Shaping a nanobody against a cupin domain

A glycine, the one residue with no side chain, lies in a strand of the binding site, leaving its backbone open to whatever rests on it. The target is a cupin domain-containing protein from a Chloroflexota bacterium, and the binder is a nanobody.

Target sequence: MTLRRITASAGGALSPSTSSLASEAIRLPAGQRALNRQTSGATALIVAEGEVAIGTLDDNATLTAGEGVLLEANSPYSLVAEMDSLALLFTVPADTAMDDPATH

Starting nanobody: QVQLVESGGGLVQAGGSLTLSCVASGRTSSIYVMGWFRQAPGKEREFVAAINSFFDTTNYADSVKGRFTISRDDAKNTVYLQMNSLKPEETAVYYCAARVRGNRGYGPEDFDYWGQGTQVTVSS

Backbone model:
């Protein structure tokens, strides 16, 4: 199996994915907000660097490096960076029929 | 820790307008909700308005709906309360407050940080 690297250098979508797993890296400078995001499938969000607050419609948490949360599919969430931060997101598509041959 | 500093209180004629500001400092990313309460002499502190820090959703006390507008400037960590059509009974000390947790109400006991307050006086 060929290794697929995940890079934090931002700019367009860098979504190295398999047929069942999507990944995303979000770099947030101190004080920056990424508001009104929504998961497309079950998602693990892990803070790799810094400190990030995450808010959902009902709850919130502050995460430091090595900490993370699990989010259900179709869940609204927002991120606020306390300091320069890097968040990694790994998403399992909500619909396994999303193995559309045109996207492979 | 979060510090809150209000400004913009003063004397205004009934039917007039006033804008209050609240600047947050410290660990502001922990704030889930910012809002305003008021306390008239001899009365309990009552909820006025709040804004969610993650989704821009707002809540208002029934008595102020349609006349007061809460808004946020993220770059300045500042929340504003625009008060229009002010009534003499709205004379009170207005407090900025912050709540750090979700799954809470809009009572004073649900808020974790408070400013010193700013006086608003509405003359008849």

Every effect described here rests on a score given to a predicted interface, so both structures and outcomes are computed, not measured. Numbering is sequential along each chain rather than by an antibody scheme, and residues belong to the binder unless marked as the target's.

At the start, all three binding loops take part. CDR1 reaches target Glu51, Val80 and Glu82, CDR2 covers the glycine, target Gly55, and CDR3 lies beside target Asp58 and Asn60. Each step alters the parent sequence, the best design so far.

1. What happens with p.Ser29Phe in CDR1 and p.Phe55Gln in CDR2? Predicted binding is greatly reduced. In the parent, Ser29 sits against target Val80 and hydrogen-bonds to target Glu82, while Phe55 covers target Gly55 to Leu57, Pro76 and Tyr77. The variant cannot be placed reliably, so crowding at 29 and loss of the ring at 55 are only possible causes.

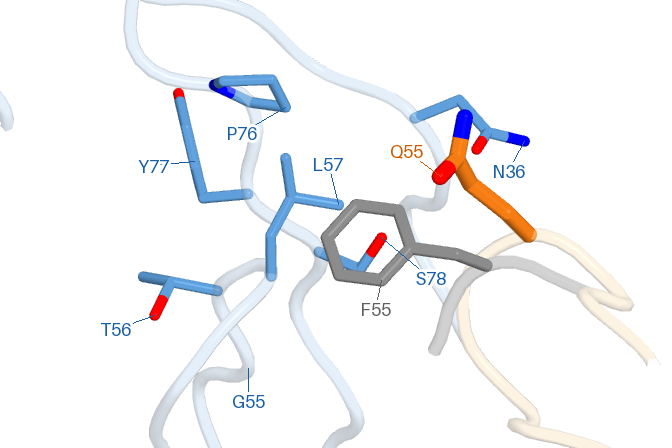
The p.Phe55Gln variant is laid onto the earlier pose near target Gly55, Leu57 and Tyr77, with the old side chain gray, the new one orange and target residues blue. Throughout, dashed lines are the polar contacts of just the one model drawn; some don't hold up in repeat predictions, and the text doesn't count them.

2. How do p.Tyr32Glu in CDR1 and p.Phe55Trp fare? The modelled interface deteriorates sharply. Tyr32 hydrogen-bonds to the backbone of target Thr56 and Leu57, whereas Glu32 bonds to target Asn60 instead. Trp55 reaches target Asn36 but leaves target Gly55, and Gly102 loses its bond to target Asn60. A new salt bridge from Asp56 to target Arg33 evidently does not compensate.

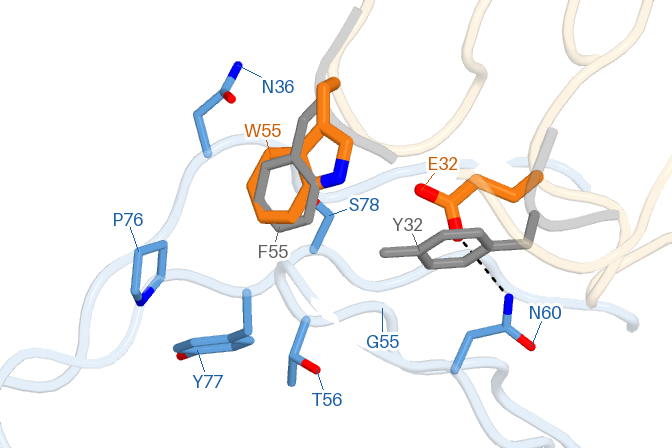
Replacements p.Phe55Trp and p.Tyr32Glu appear with target Asn36, Gly55, Thr56 and Asn60.

3. What about p.Tyr32His with p.Val100Gln in CDR3? This pair is far inferior by the score. No dependable pose emerges. Histidine may be too short to reproduce the tyrosine's hydrogen bonds, but Val100, whose backbone bonds to target Asn60, changes too.

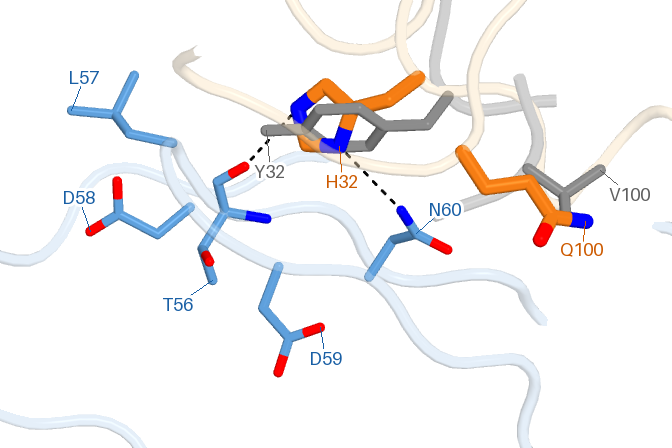
Replacements p.Tyr32His and p.Val100Gln are shown near target Thr56 to Asn60.

4. What follows from p.Ser29Ala and, in CDR3, p.Arg101Lys? Predicted binding is improved, and this becomes the parent sequence. Ala29 gives up the serine's side-chain hydrogen bond to target Glu82 but keeps the backbone one and still meets target Val80. Lys101, like the arginine, only grazes target Asn60. A methyl group plausibly suits the nonpolar valine, though neither replacement is tested alone.

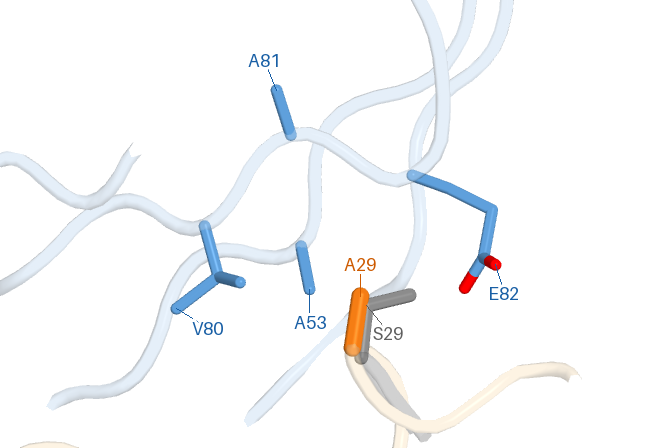
Replacement p.Ser29Ala sits beside target Ala53, Val80 and Glu82.

5. How does CDR1 respond to p.Arg27Tyr and p.Ala29Asn? Together they are predicted to be very harmful. Arg27 forms a salt bridge with target Glu51 and leans on target Glu82, but uncharged Tyr27 finds no lasting partner. Asn29 retains only target Val80, and Tyr32 loses a bond to the backbone of target Asp58. The loop seems to lose its hold on both glutamates.

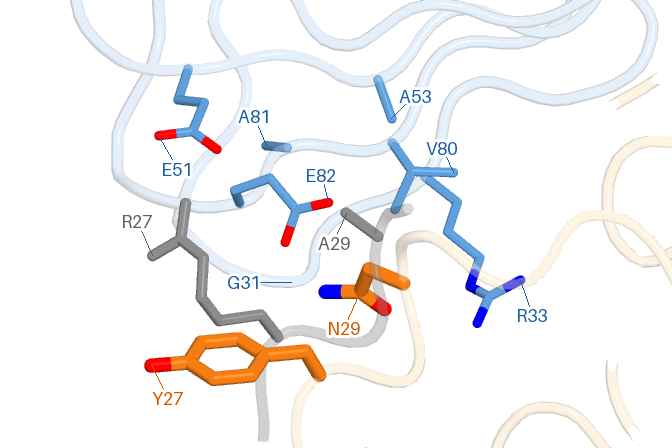
Replacements p.Ala29Asn and p.Arg27Tyr are drawn with target Glu51, Val80 and Glu82.

6. What do p.Ala29Phe and p.Val100Arg do? The score puts them far below the parent. The model cannot settle on a placement, leaving no new contacts to inspect. A ring may not fit where alanine meets target Val80 and Glu82, although the arginine could also be responsible.

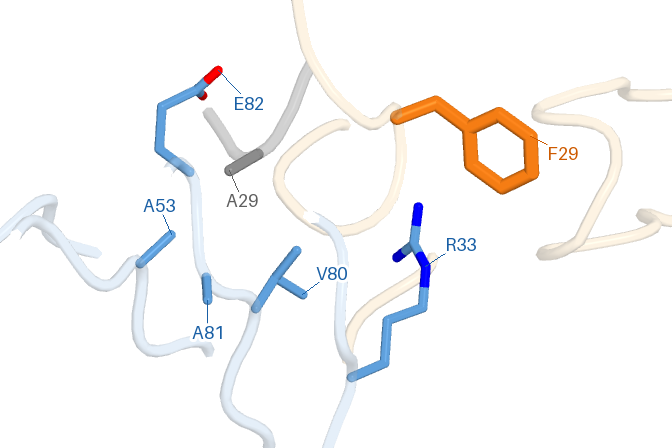
The p.Ala29Phe variant is laid onto the earlier pose beside target Val80 and Glu82.

7. What is the effect of p.Gly26Tyr, early in CDR1? The modelled interface deteriorates. Gly26 only brushes target Glu82, and the tyrosine adds merely a light touch on target Gly31. Meanwhile, neighbouring Arg27 loses its salt bridge to target Glu51, suggesting that glycine's flexibility helps position the arginine.

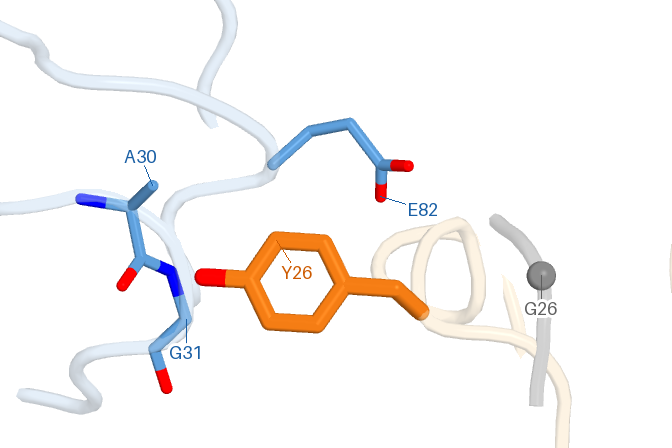
Replacement p.Gly26Tyr appears near target Ala30, Gly31 and Glu82.

8. Where does p.Asn103Gly in CDR3 lead? Predicted binding is essentially unchanged, and the parent stays. Asn103 by now hardly meets target Asp58. Gly103 forms a backbone-to-backbone hydrogen bond with it, and Arg104 adds a salt bridge, but framework Arg72 comes near the like charge of target Arg33. These effects may cancel.

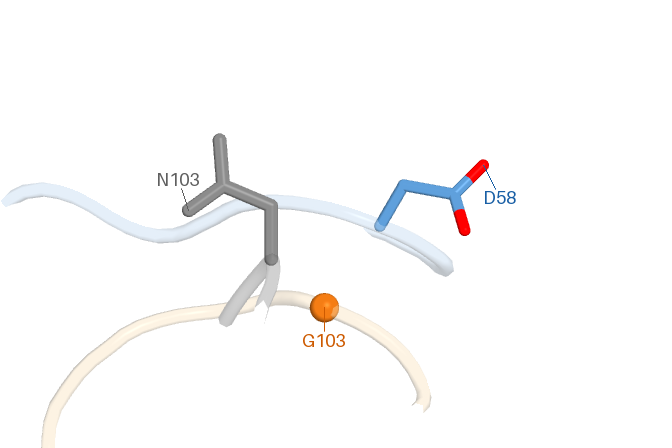
Replacement p.Asn103Gly is shown with target Asp58.

9. How do p.Thr28Ser in CDR1 and p.Ser53Arg in CDR2 compare with the parent? They are inferior by the score. Position 28 skims target Glu82 either way. Ser53 makes a backbone hydrogen bond to target Arg33, whereas Arg53 brings a positive charge close to it. Repulsion is the likeliest explanation, despite a new bond from Ser30 to target Asn60.

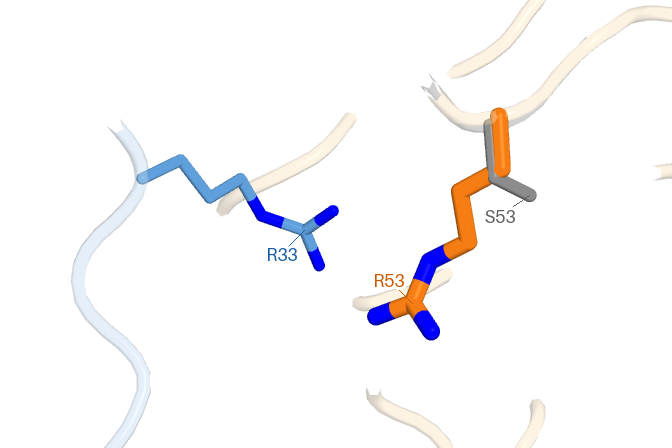
Replacement p.Ser53Arg is drawn beside target Arg33.

10. What does p.Gly102Ala do in CDR3? It is predicted to be helpful and is carried forward. Ala102 keeps the glycine's backbone hydrogen bond to target Asn60 and now also rests against target Asp59. The added methyl probably fills a small gap and may stiffen the loop, outweighing the loss of Tyr32's bond to target Asp58.

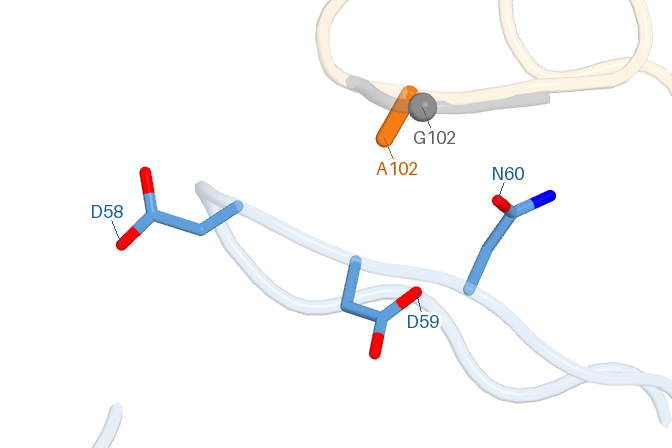
Replacement p.Gly102Ala lies by target Asp58, Asp59 and Asn60.

11. What comes of p.Asp56Tyr in CDR2? It is predicted to be harmless but brings no gain, so it is not kept. Asp56 has only slight contact with target Leu35 and Asn36. The tyrosine settles against the leucine, a reasonable nonpolar pairing that apparently adds little.

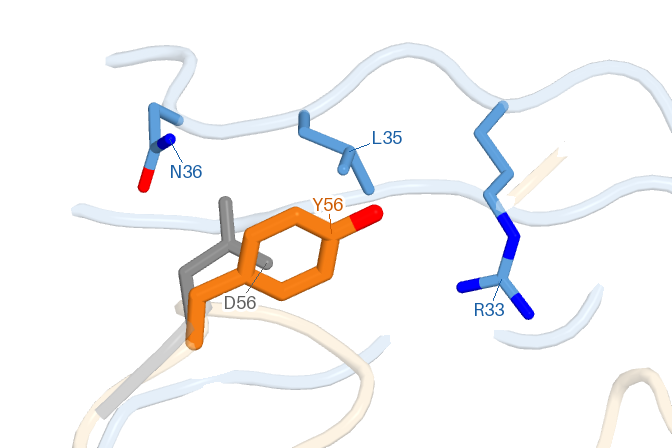
Replacement p.Asp56Tyr appears with target Arg33, Leu35 and Asn36.

12. And p.Asp56Phe? The modelled interface holds level, and the parent is retained. This ring also lies against target Leu35, so neither the tyrosine's hydroxyl nor the aspartate's charge seems to matter much here.

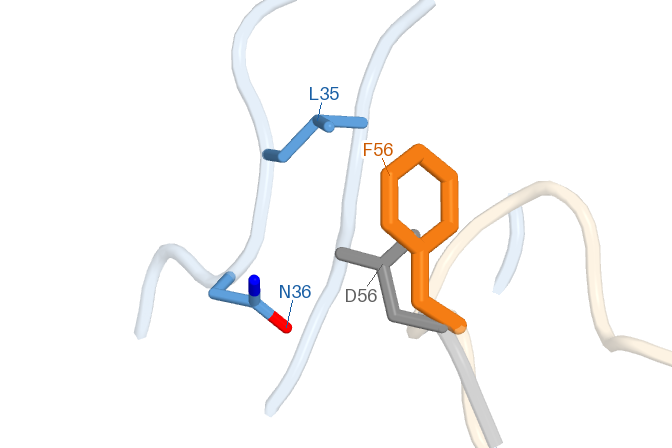
Replacement p.Asp56Phe appears with target Leu35 and Asn36.

13. What results from p.Thr28Tyr with p.Phe55His? Predicted binding is reduced by a wide margin. Tyr28, like the threonine, makes only glancing contact. His55 hydrogen-bonds to the backbone of target Thr56 and Leu57 and still touches the leucine, but gives up target Gly55, Pro76 and Tyr77. Polar bonds appear a poor exchange for broad nonpolar cover.

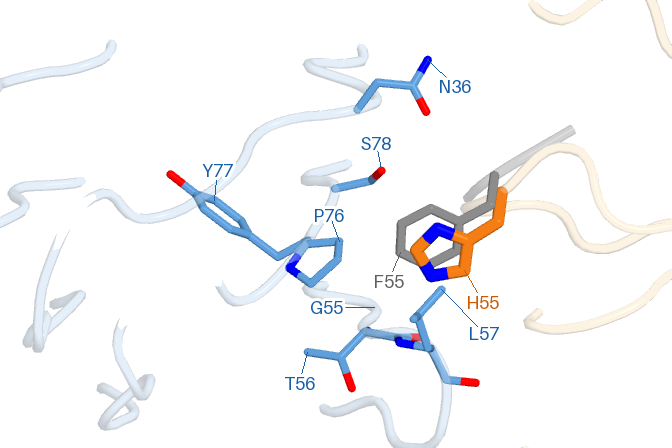
Replacement p.Phe55His is shown among target Gly55, Leu57, Pro76 and Tyr77.

14. How does p.Ala29Val fare alone? It is predicted to be harmful. Val29 adds target Ala53 to the alanine's contacts but loses the backbone hydrogen bond to target Glu82. The branched side chain probably pushes the loop away, consistent with the earlier phenylalanine and asparagine variants.

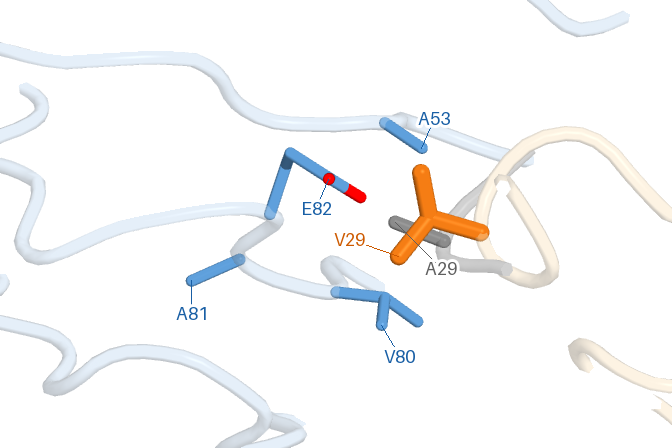
Replacement p.Ala29Val is drawn with target Ala53, Val80 and Glu82.

15. What happens to CDR2 with p.Phe54Trp and p.Phe55Ser? The variant is greatly inferior by the score. Phe54 normally spans target Ala53 to Gly55, Ser78 and Val80, with a backbone hydrogen bond to the serine. Enlarging one ring while removing its neighbour may spoil that flat fit, but the pose is too uncertain to tell.

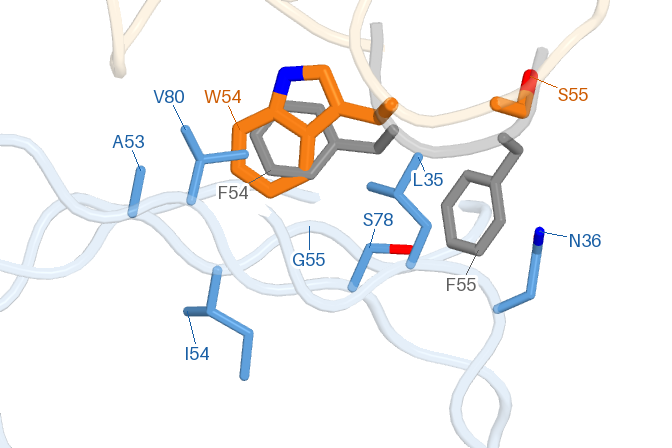
Replacements p.Phe54Trp and p.Phe55Ser appear near target Ala53, Gly55, Ser78 and Val80.

16. What about p.Phe55His paired with p.Ala102Lys? The modelled interface deteriorates severely. No trustworthy arrangement is found. Histidine may again cover the Phe55 patch poorly, and lysine may be too long for the spot beside target Asp59, despite its opposite charge.

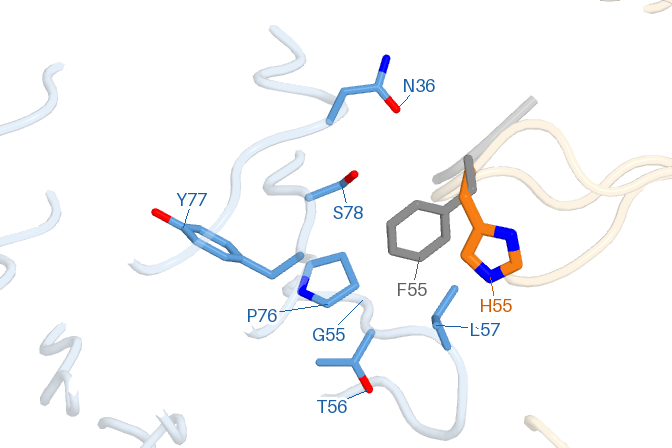
Replacement p.Phe55His is shown near target Gly55, Leu57 and Tyr77.

17. What do p.Ser53Leu and p.Asp56Gly bring to CDR2? Predicted binding is improved, and both enter the parent sequence. Leu53 loses the serine's hydrogen bond and only lightly touches target Arg33 and Leu35. Gly56 has no persistent contact, while Ala102 now nestles against target Asn60. These contacts do not readily explain the gain, and neither replacement can take sole credit.

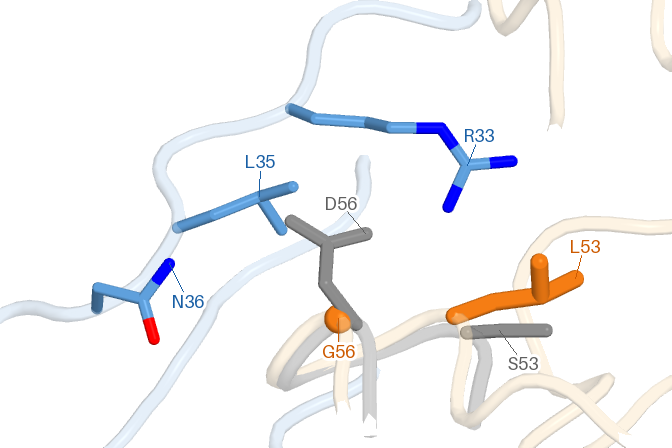
Replacements p.Ser53Leu and p.Asp56Gly are drawn with target Arg33, Leu35 and Asn36.

18. How do p.Phe55Gln and p.Val100Arg perform together? They are predicted to be strongly harmful. Arg100 preserves the backbone bond to target Asn60. Gln55 behaves like the histidine in step 13, bonding to the backbone of target Thr56 and Leu57 while abandoning target Gly55, Pro76 and Tyr77, the probable main cost. Asn103 gains contact with target Asp58, but Thr28 loses its backbone bond to target Glu82.

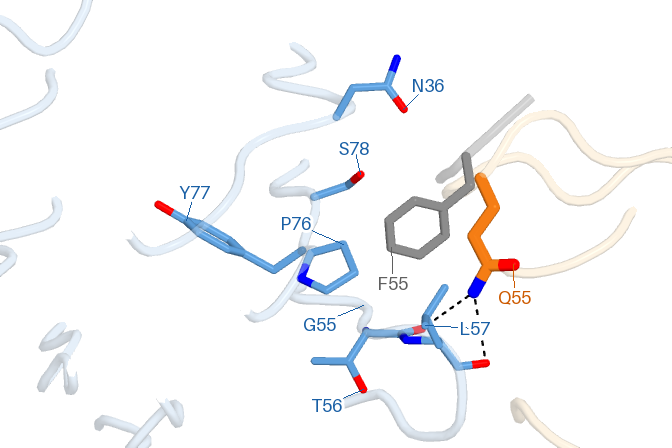
Replacement p.Phe55Gln appears among target Gly55, Thr56, Leu57, Pro76 and Tyr77.

The best design comes from step 17 and carries p.Ser29Ala, p.Ser53Leu, p.Asp56Gly, p.Arg101Lys and p.Gly102Ala. It is far superior to the start by the score, and its interface is predicted with confidence.

Final nanobody: QVQLVESGGGLVQAGGSLTLSCVASGRTASIYVMGWFRQAPGKEREFVAAINLFFGTTNYADSVKGRFTISRDDAKNTVYLQMNSLKPEETAVYYCAARVKANRGYGPEDFDYWGQGTQVTVSS

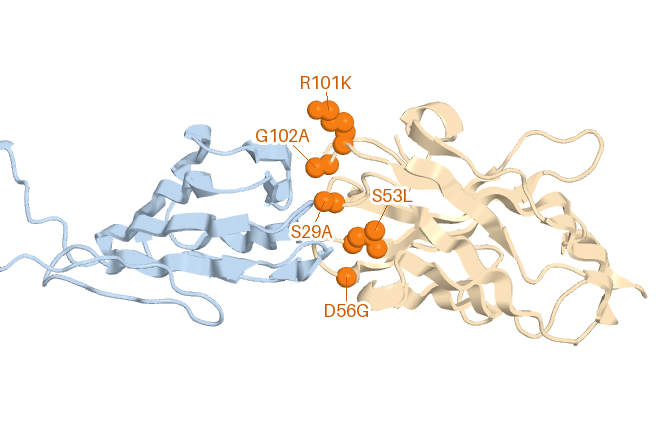
The whole final complex shows the target in pale blue, the binder in pale orange and side chains that differ from the start as orange spheres.

For this target, the predictions favor Phe54 and Phe55 lying across the surface around target Gly55. Every variant lacking Phe55 fares far worse, though each also carries a second replacement. In CDR1, they favor positive Arg27 facing target Glu51, glycine before it, a small residue at 29 that lets the backbone reach target Glu82, and Tyr32 bonding to the backbone of target Thr56. In CDR3, Val100 and a compact Ala102 hold target Asn60 through their backbones, while framework Asp74 supplies a negative charge for target Arg33. Positions 56 and 103 appear tolerant. The predictions argue against bulk at 26 or 29, a positive charge at 53, and trading the phenylalanine at 55 for a polar or larger side chain.